The target, a putative alkylmercury lyase from Actinomycetota, offers the binder a surface made mostly of loops, with a few helix residues joining in. It is a mixed surface, with hydrophobic side chains, exposed backbone that can hydrogen-bond, and charges of both signs.

Target sequence: MEITLLYFDGCPNWKVADQRLQLLAAEHRELTVIHQLVETPEQAIDVGFFGSPSLQLNGADLFAEPDSQVGLACRRYNTPDGYEGAPTLSQLRAALAVE
Starting binder, 82 residues: RRKKKRELIEEYKKFIKYQREYAEKKFGDSETLEQFFNSHENQLRQIEEEDDETDEEEIYDYFYANKKQMEKYIDMLERRRR

Here is the predicted structure of the unmutated complex.
């Protein structure tokens, strides 16, 4: 299972998302984390980048909402504790269907 | 806190407006350029609509990162025109 972490350099929270994904990959050998830098609006359109960080499985954003919009900007995630810069570990487990 | 958050938002609105006007004047209009600036404005609107519990320092960091990305993209466009 390949999970793509899309980001732009300088976004404050993509490293937090990466750390959480690496914890899951250590627990689940079937998970492979791929990093993909998005540098231009054209690239963002091509890959369906909804802001940094984004997480995709099979080319689809794991946290897409009906009003999600392609954009080369920082992304905020709605979590049980409010808006944060990355999904919580629990949200990642649920989205990836892992324990 | 609301006052300081509102000041950060207003400053960022002015920054986006300035960058959009500069880029349109220098490179002309395009759908890609329009979508780029619209996405930043939509992110700003989201932050305006969040409740007052959002940390002002966190908001500053987001705006700073977004400002740097806009400047980086514009610098890239200038390099292409050489």
């Amino acid at each position: 299972m390949e999970i793509t972490l899309l980001y732009f350099d300088g976004c404050p929270n993509w490293k937090v998302a990466d750390q959480r994904l690496q914890l899951l990959a250590a627990e689940h050998r079937e998970l492979t984390v791929i990093h993909q830098l998005v540098e231009t609006p054209e690239q963002a359109i091509d890959v369906g980048f909804f802001g940094s960080p984004s997480l995709q499985l099979n080319g689809a954003d794991l946290f897409a909402e009906p009003d999600s919009q392609v954009g080369l900007a920082c992304r905020r995630y709605n979590t049980p504790d409010g808006y944060e810069g990355a999904p919580t570990l629990s949200q990642l487990r649920a989205a990836l269907a892992v324990e | 806190r609301r006052k300081k958050k509102r000041e950060l938002i207003e400053e960022y609105k002015k920054f986006i407006k300035y960058q959009r006007e500069y880029a349109e004047k220098k490179f002309g209009d395009s759908e890609t350029l329009e979508q780029f600036f619209n996405s930043h404005e939509n992110q700003l609107r989201q932050i305006e609509e969040e409740d007052d519990e959002t940390d002002e320092e966190e908001i500053y960091d987001y705006f700073y990162a977004n400002k740097k990305q806009m400047e980086k993209y514009i610098d890239m466009l200038e390099r292409r025109r050489r």

All structures and binding changes described here are what a computational model predicts, not what anyone has observed.

The target's Phe8, Pro12, Pro41, Ile45 and Leu72 supply hydrophobic contacts. Its loop from Gln69 to Cys74 exposes backbone, Arg75 and Arg76 carry positive charge, and Glu42 and Glu84 carry negative charge. The starting binder meets this surface with helix 2, helix 3 and Glu50 in the loop between them. It is the first running best, and each trial alters whichever design holds that place.

The first trial is E50M + N66D, in the loop and helix 3, and the pair is predicted to be deleterious. Binder Glu50 forms a salt bridge with the target's Arg76 and packs against Tyr83; Met50 still packs against both but has no charge to offer. Asp66 keeps Asn66's contacts with Ala73 and Cys74, including the hydrogen bond to the Cys74 backbone. The lost salt bridge is a plausible cause, though the pair is not separated. The running best stays.

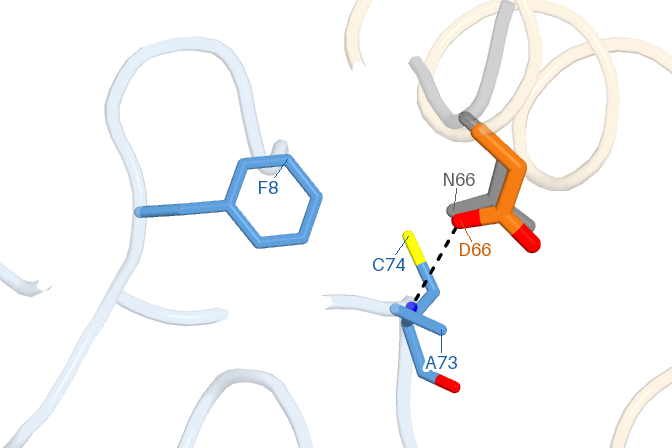
N66D beside the target's Phe8, Ala73 and Cys74, with the old side chain in gray, the new one in orange and the target's residues in blue. In every panel, a dashed line is a polar contact in that particular model; the text goes by what most predictions agree on, which may be fewer bonds.

Next comes A65L + R80K, both in helix 3, which is predicted to bind worse. Ala65 only grazes the target between Phe8 and Cys74, whereas Leu65 packs against Pro12 and Cys74. Arg80 lies near Thr40 and Glu42, but Lys80 holds no steady contact. Binder Tyr62 also loses its hydrogen bond to the Gly85 backbone. The bulkier leucine may disturb its neighbors, but either replacement could be responsible. The running best is unchanged.

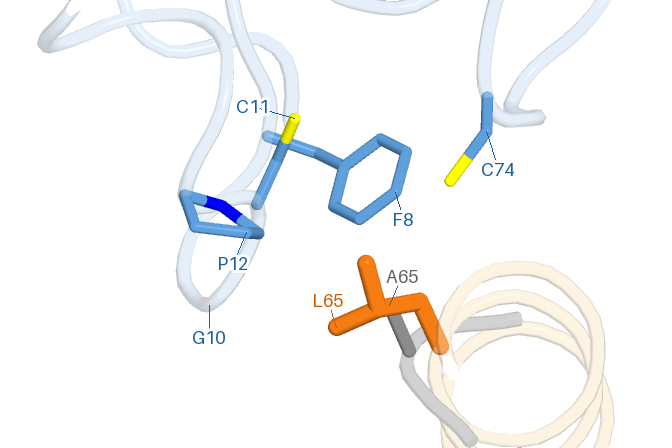
A65L beside the target's Phe8, Gly10, Cys11, Pro12 and Cys74.

The trial of D61N + N66D, again in helix 3, is predicted to be neutral. Asp61 has no steady contact, and Asn61 just reaches Pro12. Asp66 stops packing against Ala73 but keeps the hydrogen bond to the Cys74 backbone, which may be why the pair is tolerated. It is not carried forward.

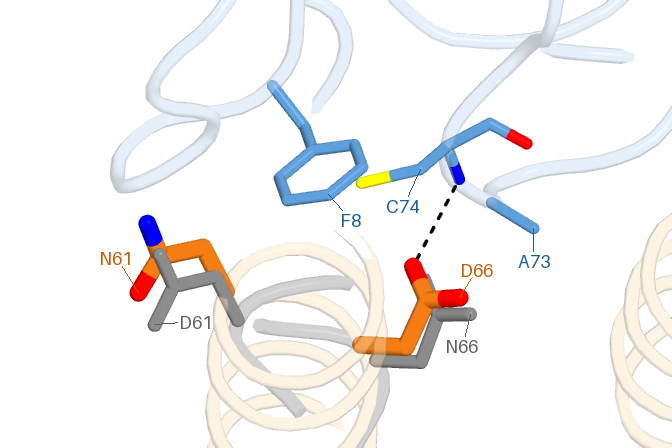
N66D and D61N near the target's Phe8, Ala73 and Cys74.

M76S, toward the end of helix 3, is expected to leave affinity about the same. Met76 packs against the target's Thr40, while the small Ser76 touches nothing steadily. That contact therefore seems to contribute little. The running best keeps Met76.

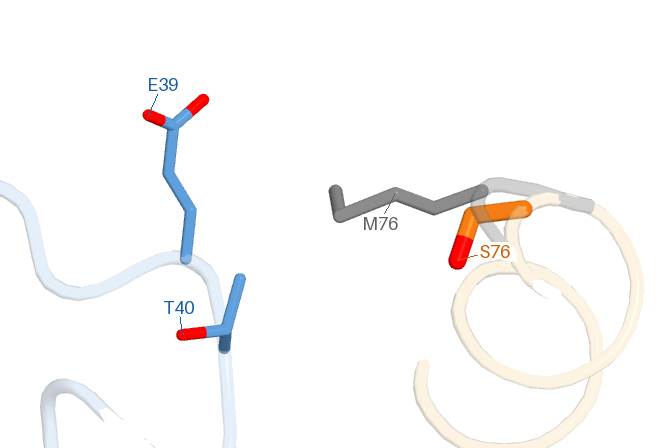
M76S beside the target's Glu39 and Thr40.

In helix 2, Q43N is predicted to be harmless, with no real gain or loss. The shorter Asn43 gives up packing against Cys74 but keeps the hydrogen bond to that residue's backbone, perhaps enough to hold the balance. Nearby, Tyr62 gains a hydrogen bond to the Cys74 backbone and loses those to Asn13 and the Gly85 backbone, and Ser39 no longer packs against Gly71. Gln43 stays in the running best.

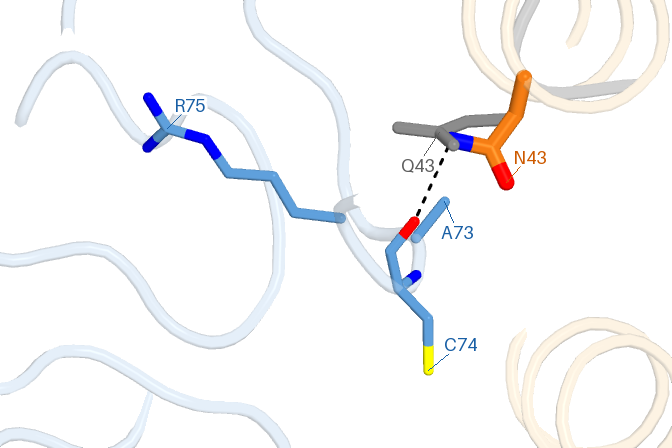
Q43N beside the target's Ala73, Cys74 and Arg75.

Q69E, in helix 3, is predicted to be harmful. Binder Gln69 packs against the target's Phe8 and Leu72; Glu69 keeps only Phe8. Ser39 loses Gly71, and Tyr62 loses the Gly85 backbone. A negative charge is probably a poor match for these hydrophobic side chains. The running best retains Gln69.

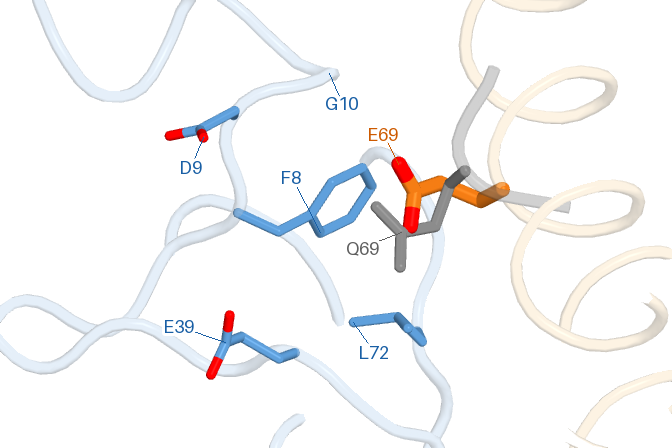
Q69E beside the target's Phe8, Asp9, Gly10, Glu39 and Leu72.

Q46E, in helix 2, is predicted to be neutral. Gln46 packs against the target's Arg76, but Glu46 instead lies close to Asp67, which has the same charge. Binder Glu58 also loses its salt bridge with Arg76, Tyr62 its hydrogen bond to Asn13, and Ser39 its packing against Gly71. These contacts suggest a loss, so they do not explain the result. The running best is kept.

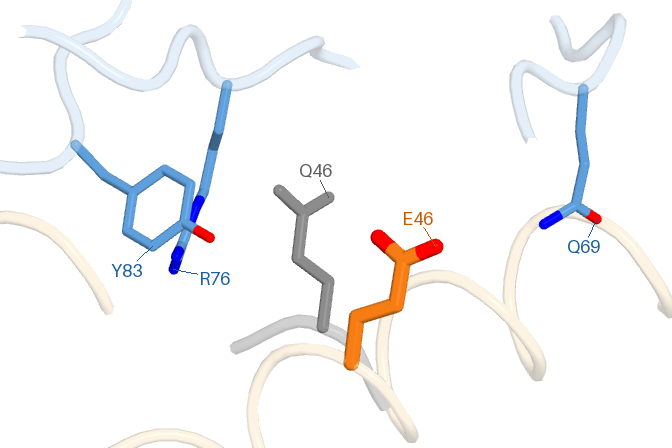
Q46E beside the target's Gln69, Arg76 and Tyr83.

F36M + N66F changes one residue in each helix and scores far below the running best in the prediction. Phe36 packs against the target's Pro41 and Leu72, and Asn66 hydrogen-bonds to the Cys74 backbone. For the new pair, the model does not settle on a reliable placement, so the new contacts cannot be read and neither replacement can be singled out. The running best stands.

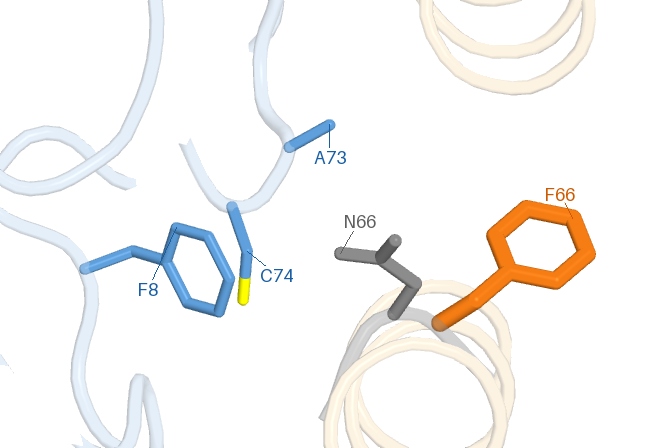
N66F laid onto the earlier design's pose, beside the target's Phe8, Ala73 and Cys74.

H40F + Q46E, both in helix 2, is expected neither to enhance nor to reduce affinity noticeably. His40 hydrogen-bonds to the Leu72 backbone and packs against Ala73; Phe40 loses that bond but packs against both residues. Glu46 again sits near the target's Asp67. Glu58 loses Arg76, Tyr62 loses Asn13, and Asn66 stops packing against Cys74. Added hydrophobic contact from Phe40 may offset some losses. The pair is set aside.

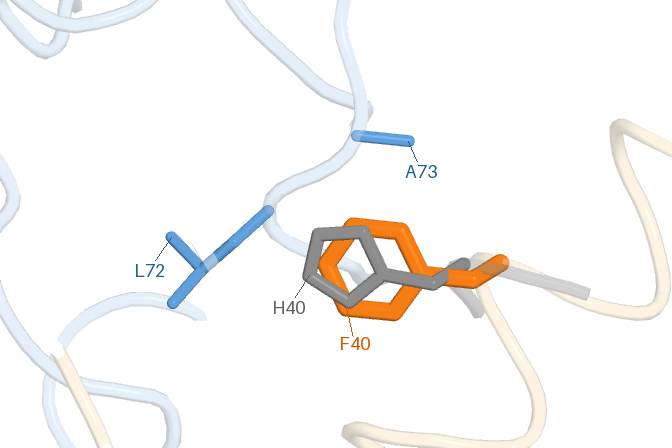
H40F beside the target's Leu72 and Ala73.

With Y62F, in helix 3, the prediction is again neutral. Tyr62 packs against Pro12, Cys74 and Arg76 and hydrogen-bonds to Asn13, Arg76 and the Gly85 backbone. Phe62, lacking the hydroxyl, makes none of those bonds but packs against Cys74, Arg75 and Arg76. Ser39 also loses Gly71. The hydroxyl thus seems to add little overall. Tyr62 remains.

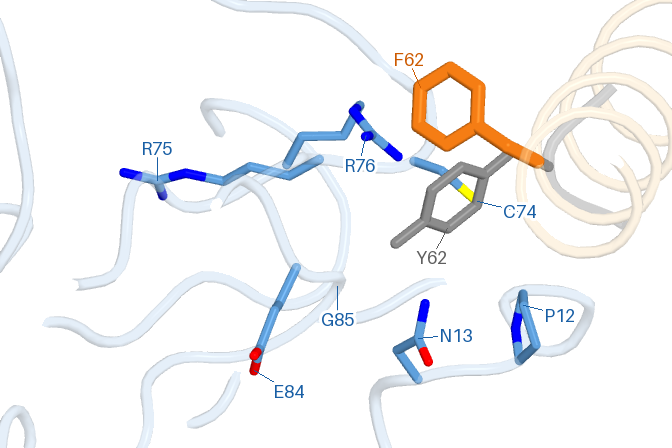
Y62F beside the target's Pro12, Asn13, Cys74, Arg75, Arg76, Glu84 and Gly85.

Y62Q, at the same position, is predicted to be beneficial and becomes the running best. Gln62 packs only against Cys74, giving up the tyrosine's other contacts. Ala65 now packs against Phe8, while Gln43 loses its hydrogen bond to the Cys74 backbone. The listed contacts do not account for the gain.

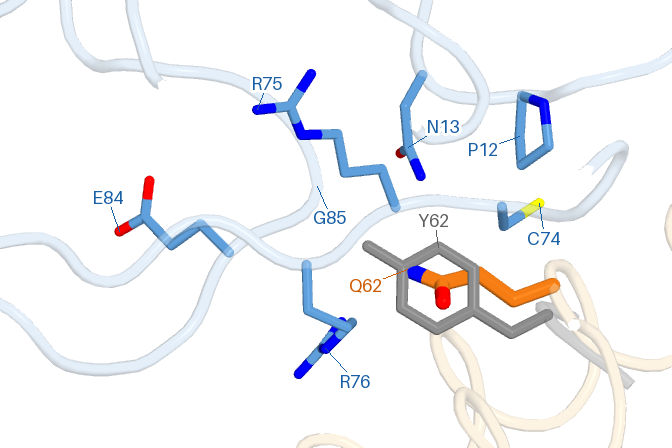
Y62Q beside the target's Pro12, Asn13, Cys74, Arg75, Arg76, Glu84 and Gly85.

S39G, in helix 2, is predicted to bind better and is carried forward. Ser39 packs against the target's Gly71; Gly39 merely skims Val70 and Gly71. Asn42 exchanges its hydrogen bond with the target's Gln69 for packing, and Gln46 leaves Arg76. Glu58 gains a hydrogen bond to the Gly85 backbone, and Gln62 gains one to Asn13. Removing a side chain here may ease the fit against the loop.

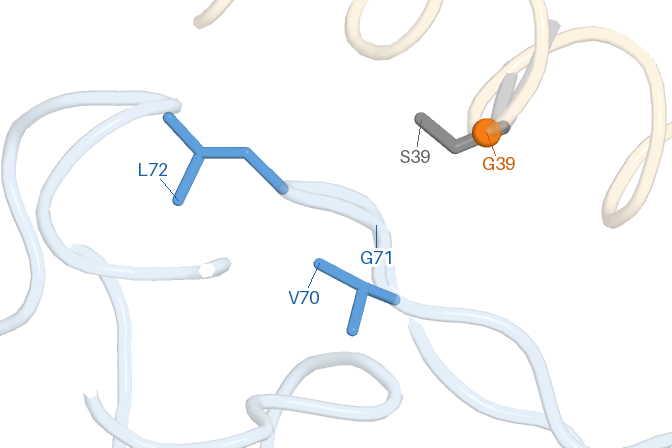
S39G beside the target's Val70, Gly71 and Leu72.

T32V + D51E + E58L spans helix 2, the loop and helix 3, and scores above the running best in the prediction, so it takes over. Val32 keeps Thr32's packing against Pro41 and Glu42. Position 51 has no steady contact before or after. Glu58 gives up its salt bridge with Arg76 and its hydrogen bond to the Gly85 backbone, and Leu58 packs against Glu84. Gln62 gains a hydrogen bond to the Arg75 backbone. Valine's greater hydrophobicity may suit Pro41, but the gain belongs to the trio.

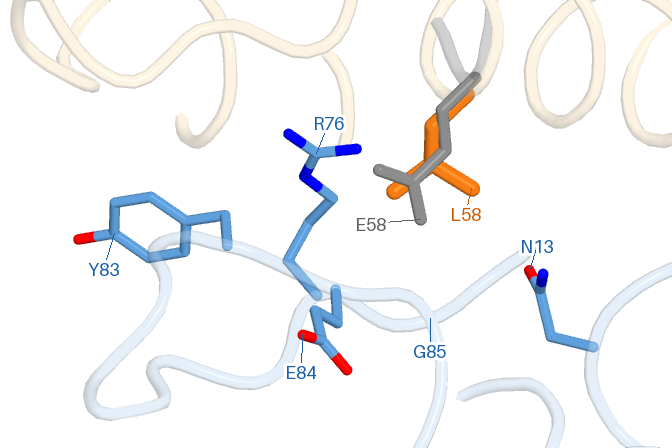
E58L beside the target's Asn13, Arg76, Tyr83, Glu84 and Gly85.

R1N + H40Q, at the chain start and in helix 2, is expected to enhance affinity and becomes the running best. Position 1 touches nothing steadily in either form. Gln40 preserves His40's hydrogen bond to the Leu72 backbone but drops the packing against Ala73. Elsewhere, Asp61 packs against Pro12, Arg80 forms a salt bridge with the target's Glu42, and binder Gln69 leaves Leu72. The new salt bridge may help, though the credit stays with the pair.

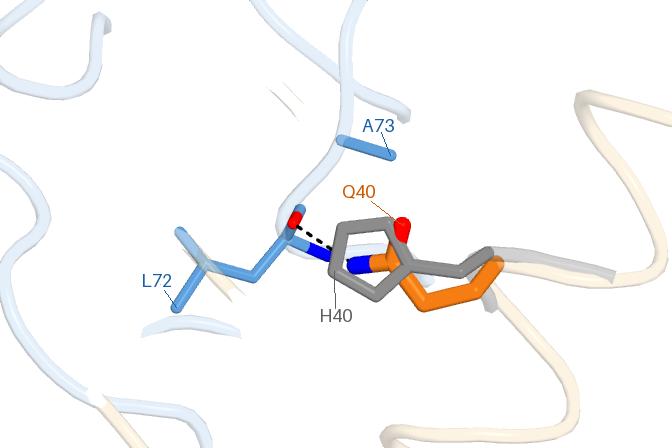
H40Q beside the target's Leu72 and Ala73.

K4T, near the chain start, is predicted to be neutral. Neither Lys4 nor Thr4 makes steady contact with the target, which fits the lack of effect. The running best is retained.

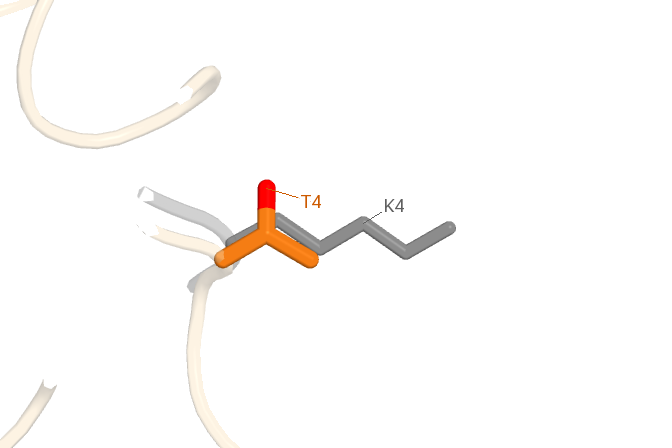
K4T, with no target residue close enough to be drawn.

Q62N + N66E, both in helix 3, is predicted to be deleterious. Asn62 keeps Asn13 and Cys74 but loses its hydrogen bonds to Arg76 and the Arg75 backbone. Glu66 keeps Ala73 and the Cys74 backbone and also packs against Cys74. Glu50 and Glu53 gain contacts with Tyr83, while Gln43 loses Cys74 and Asp61 loses Pro12. Asparagine's shorter reach may matter, but the pair is not separated. The running best holds.

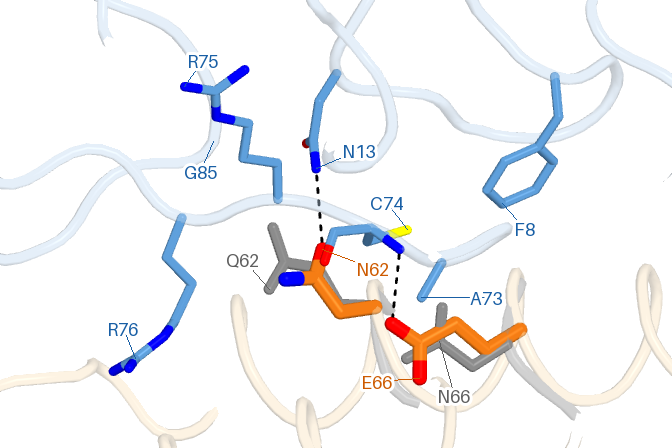
Q62N and N66E near the target's Phe8, Asn13, Ala73, Cys74, Arg75, Arg76 and Gly85.

F36R + N38D, in helix 2, is predicted to bind far worse. Arg36 still packs against Pro41 and Leu72 and adds a hydrogen bond to the Leu72 backbone. Asp38 loses the hydrogen bond that Asn38's own backbone makes to the target's Gln69. Gln35 loses Ile45, Gln40 loses the Leu72 backbone, and Asn42 loses the target's Gln69, although binder Gln69 regains Leu72 and Tyr73 bonds to Glu42. Charge in a hydrophobic spot is a likely problem, but the two effects are mixed. Nothing carries forward.

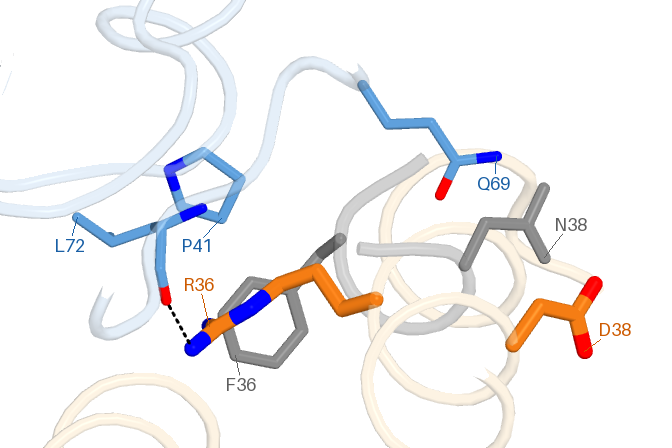
F36R and N38D near the target's Pro41, Gln69 and Leu72.

F36K tests that position alone, and it too is predicted to be strongly harmful. Lys36 packs against Pro41 but not Leu72, and its hydrogen bond to the Leu72 backbone appears as Gln40 loses its own. Gln43 also stops packing against Cys74, while Gln46 regains Arg76 and binder Gln69 regains Leu72. Swapping an aromatic side chain for a charged one probably costs more than the new bond returns. The running best is unchanged.

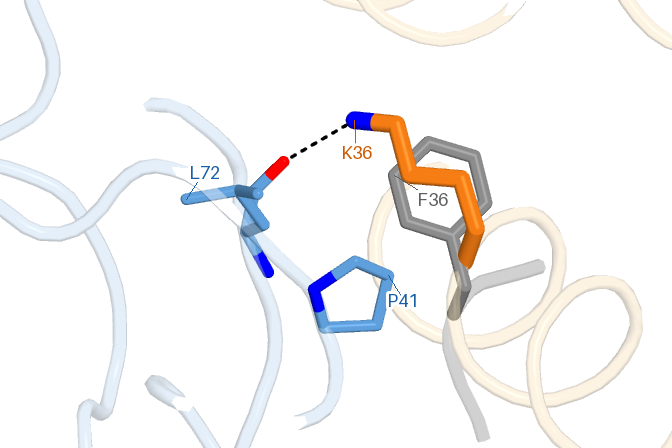
F36K beside the target's Pro41 and Leu72.

The best design overall is therefore the one reached with R1N + H40Q, which also carries Y62Q, S39G and T32V + D51E + E58L. It is predicted to bind far better than the starting binder.

Final binder: NRKKKRELIEEYKKFIKYQREYAEKKFGDSEVLEQFFNGQENQLRQIEEEEDETDEELIYDQFYANKKQMEKYIDMLERRRR

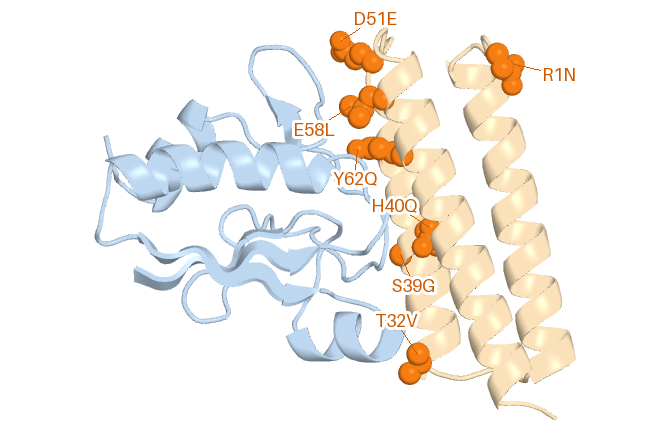
The whole final complex, with the target in pale blue, the binder in pale orange and the side chains that differ from the start shown as orange spheres.

What this target wants, as far as the predictions show, is a hydrophobic anchor surrounded by well-placed polar groups. At binder position 36 they favor phenylalanine against Pro41 and Leu72: lysine alone is strongly unfavorable, and the pairs containing arginine or methionine fare no better. Nearby, valine at 32 and glycine at 39 belong to the favored design, though only the glycine was tested alone.

Along the target's Leu72 to Cys74 stretch, the predictions favor side chains that hydrogen-bond to backbone: glutamine at 40 and 43, and asparagine at 66. These preferences are not absolute, since Q43N alone and the pairs containing H40F or N66D with D61N are neutral. At 62, glutamine is favored over tyrosine, while phenylalanine merely matches tyrosine; asparagine looks doubtful, but was tried only in a pair.

Charge needs a partner. Glu50 facing Arg76 and Arg80 facing Glu42 look worth keeping, though neither is isolated. At 69, uncharged glutamine is favored over glutamate beside Phe8. Leucine at 58 belongs to a favorable trio, so its own share is unknown.

The main things to avoid are a charge at 36 or a negative charge at 69; more tentatively, extra bulk at 65 also looks risky. Positions 4, 46 and 76 tolerate the replacements tried, so they offer room for change but little predicted gain so far.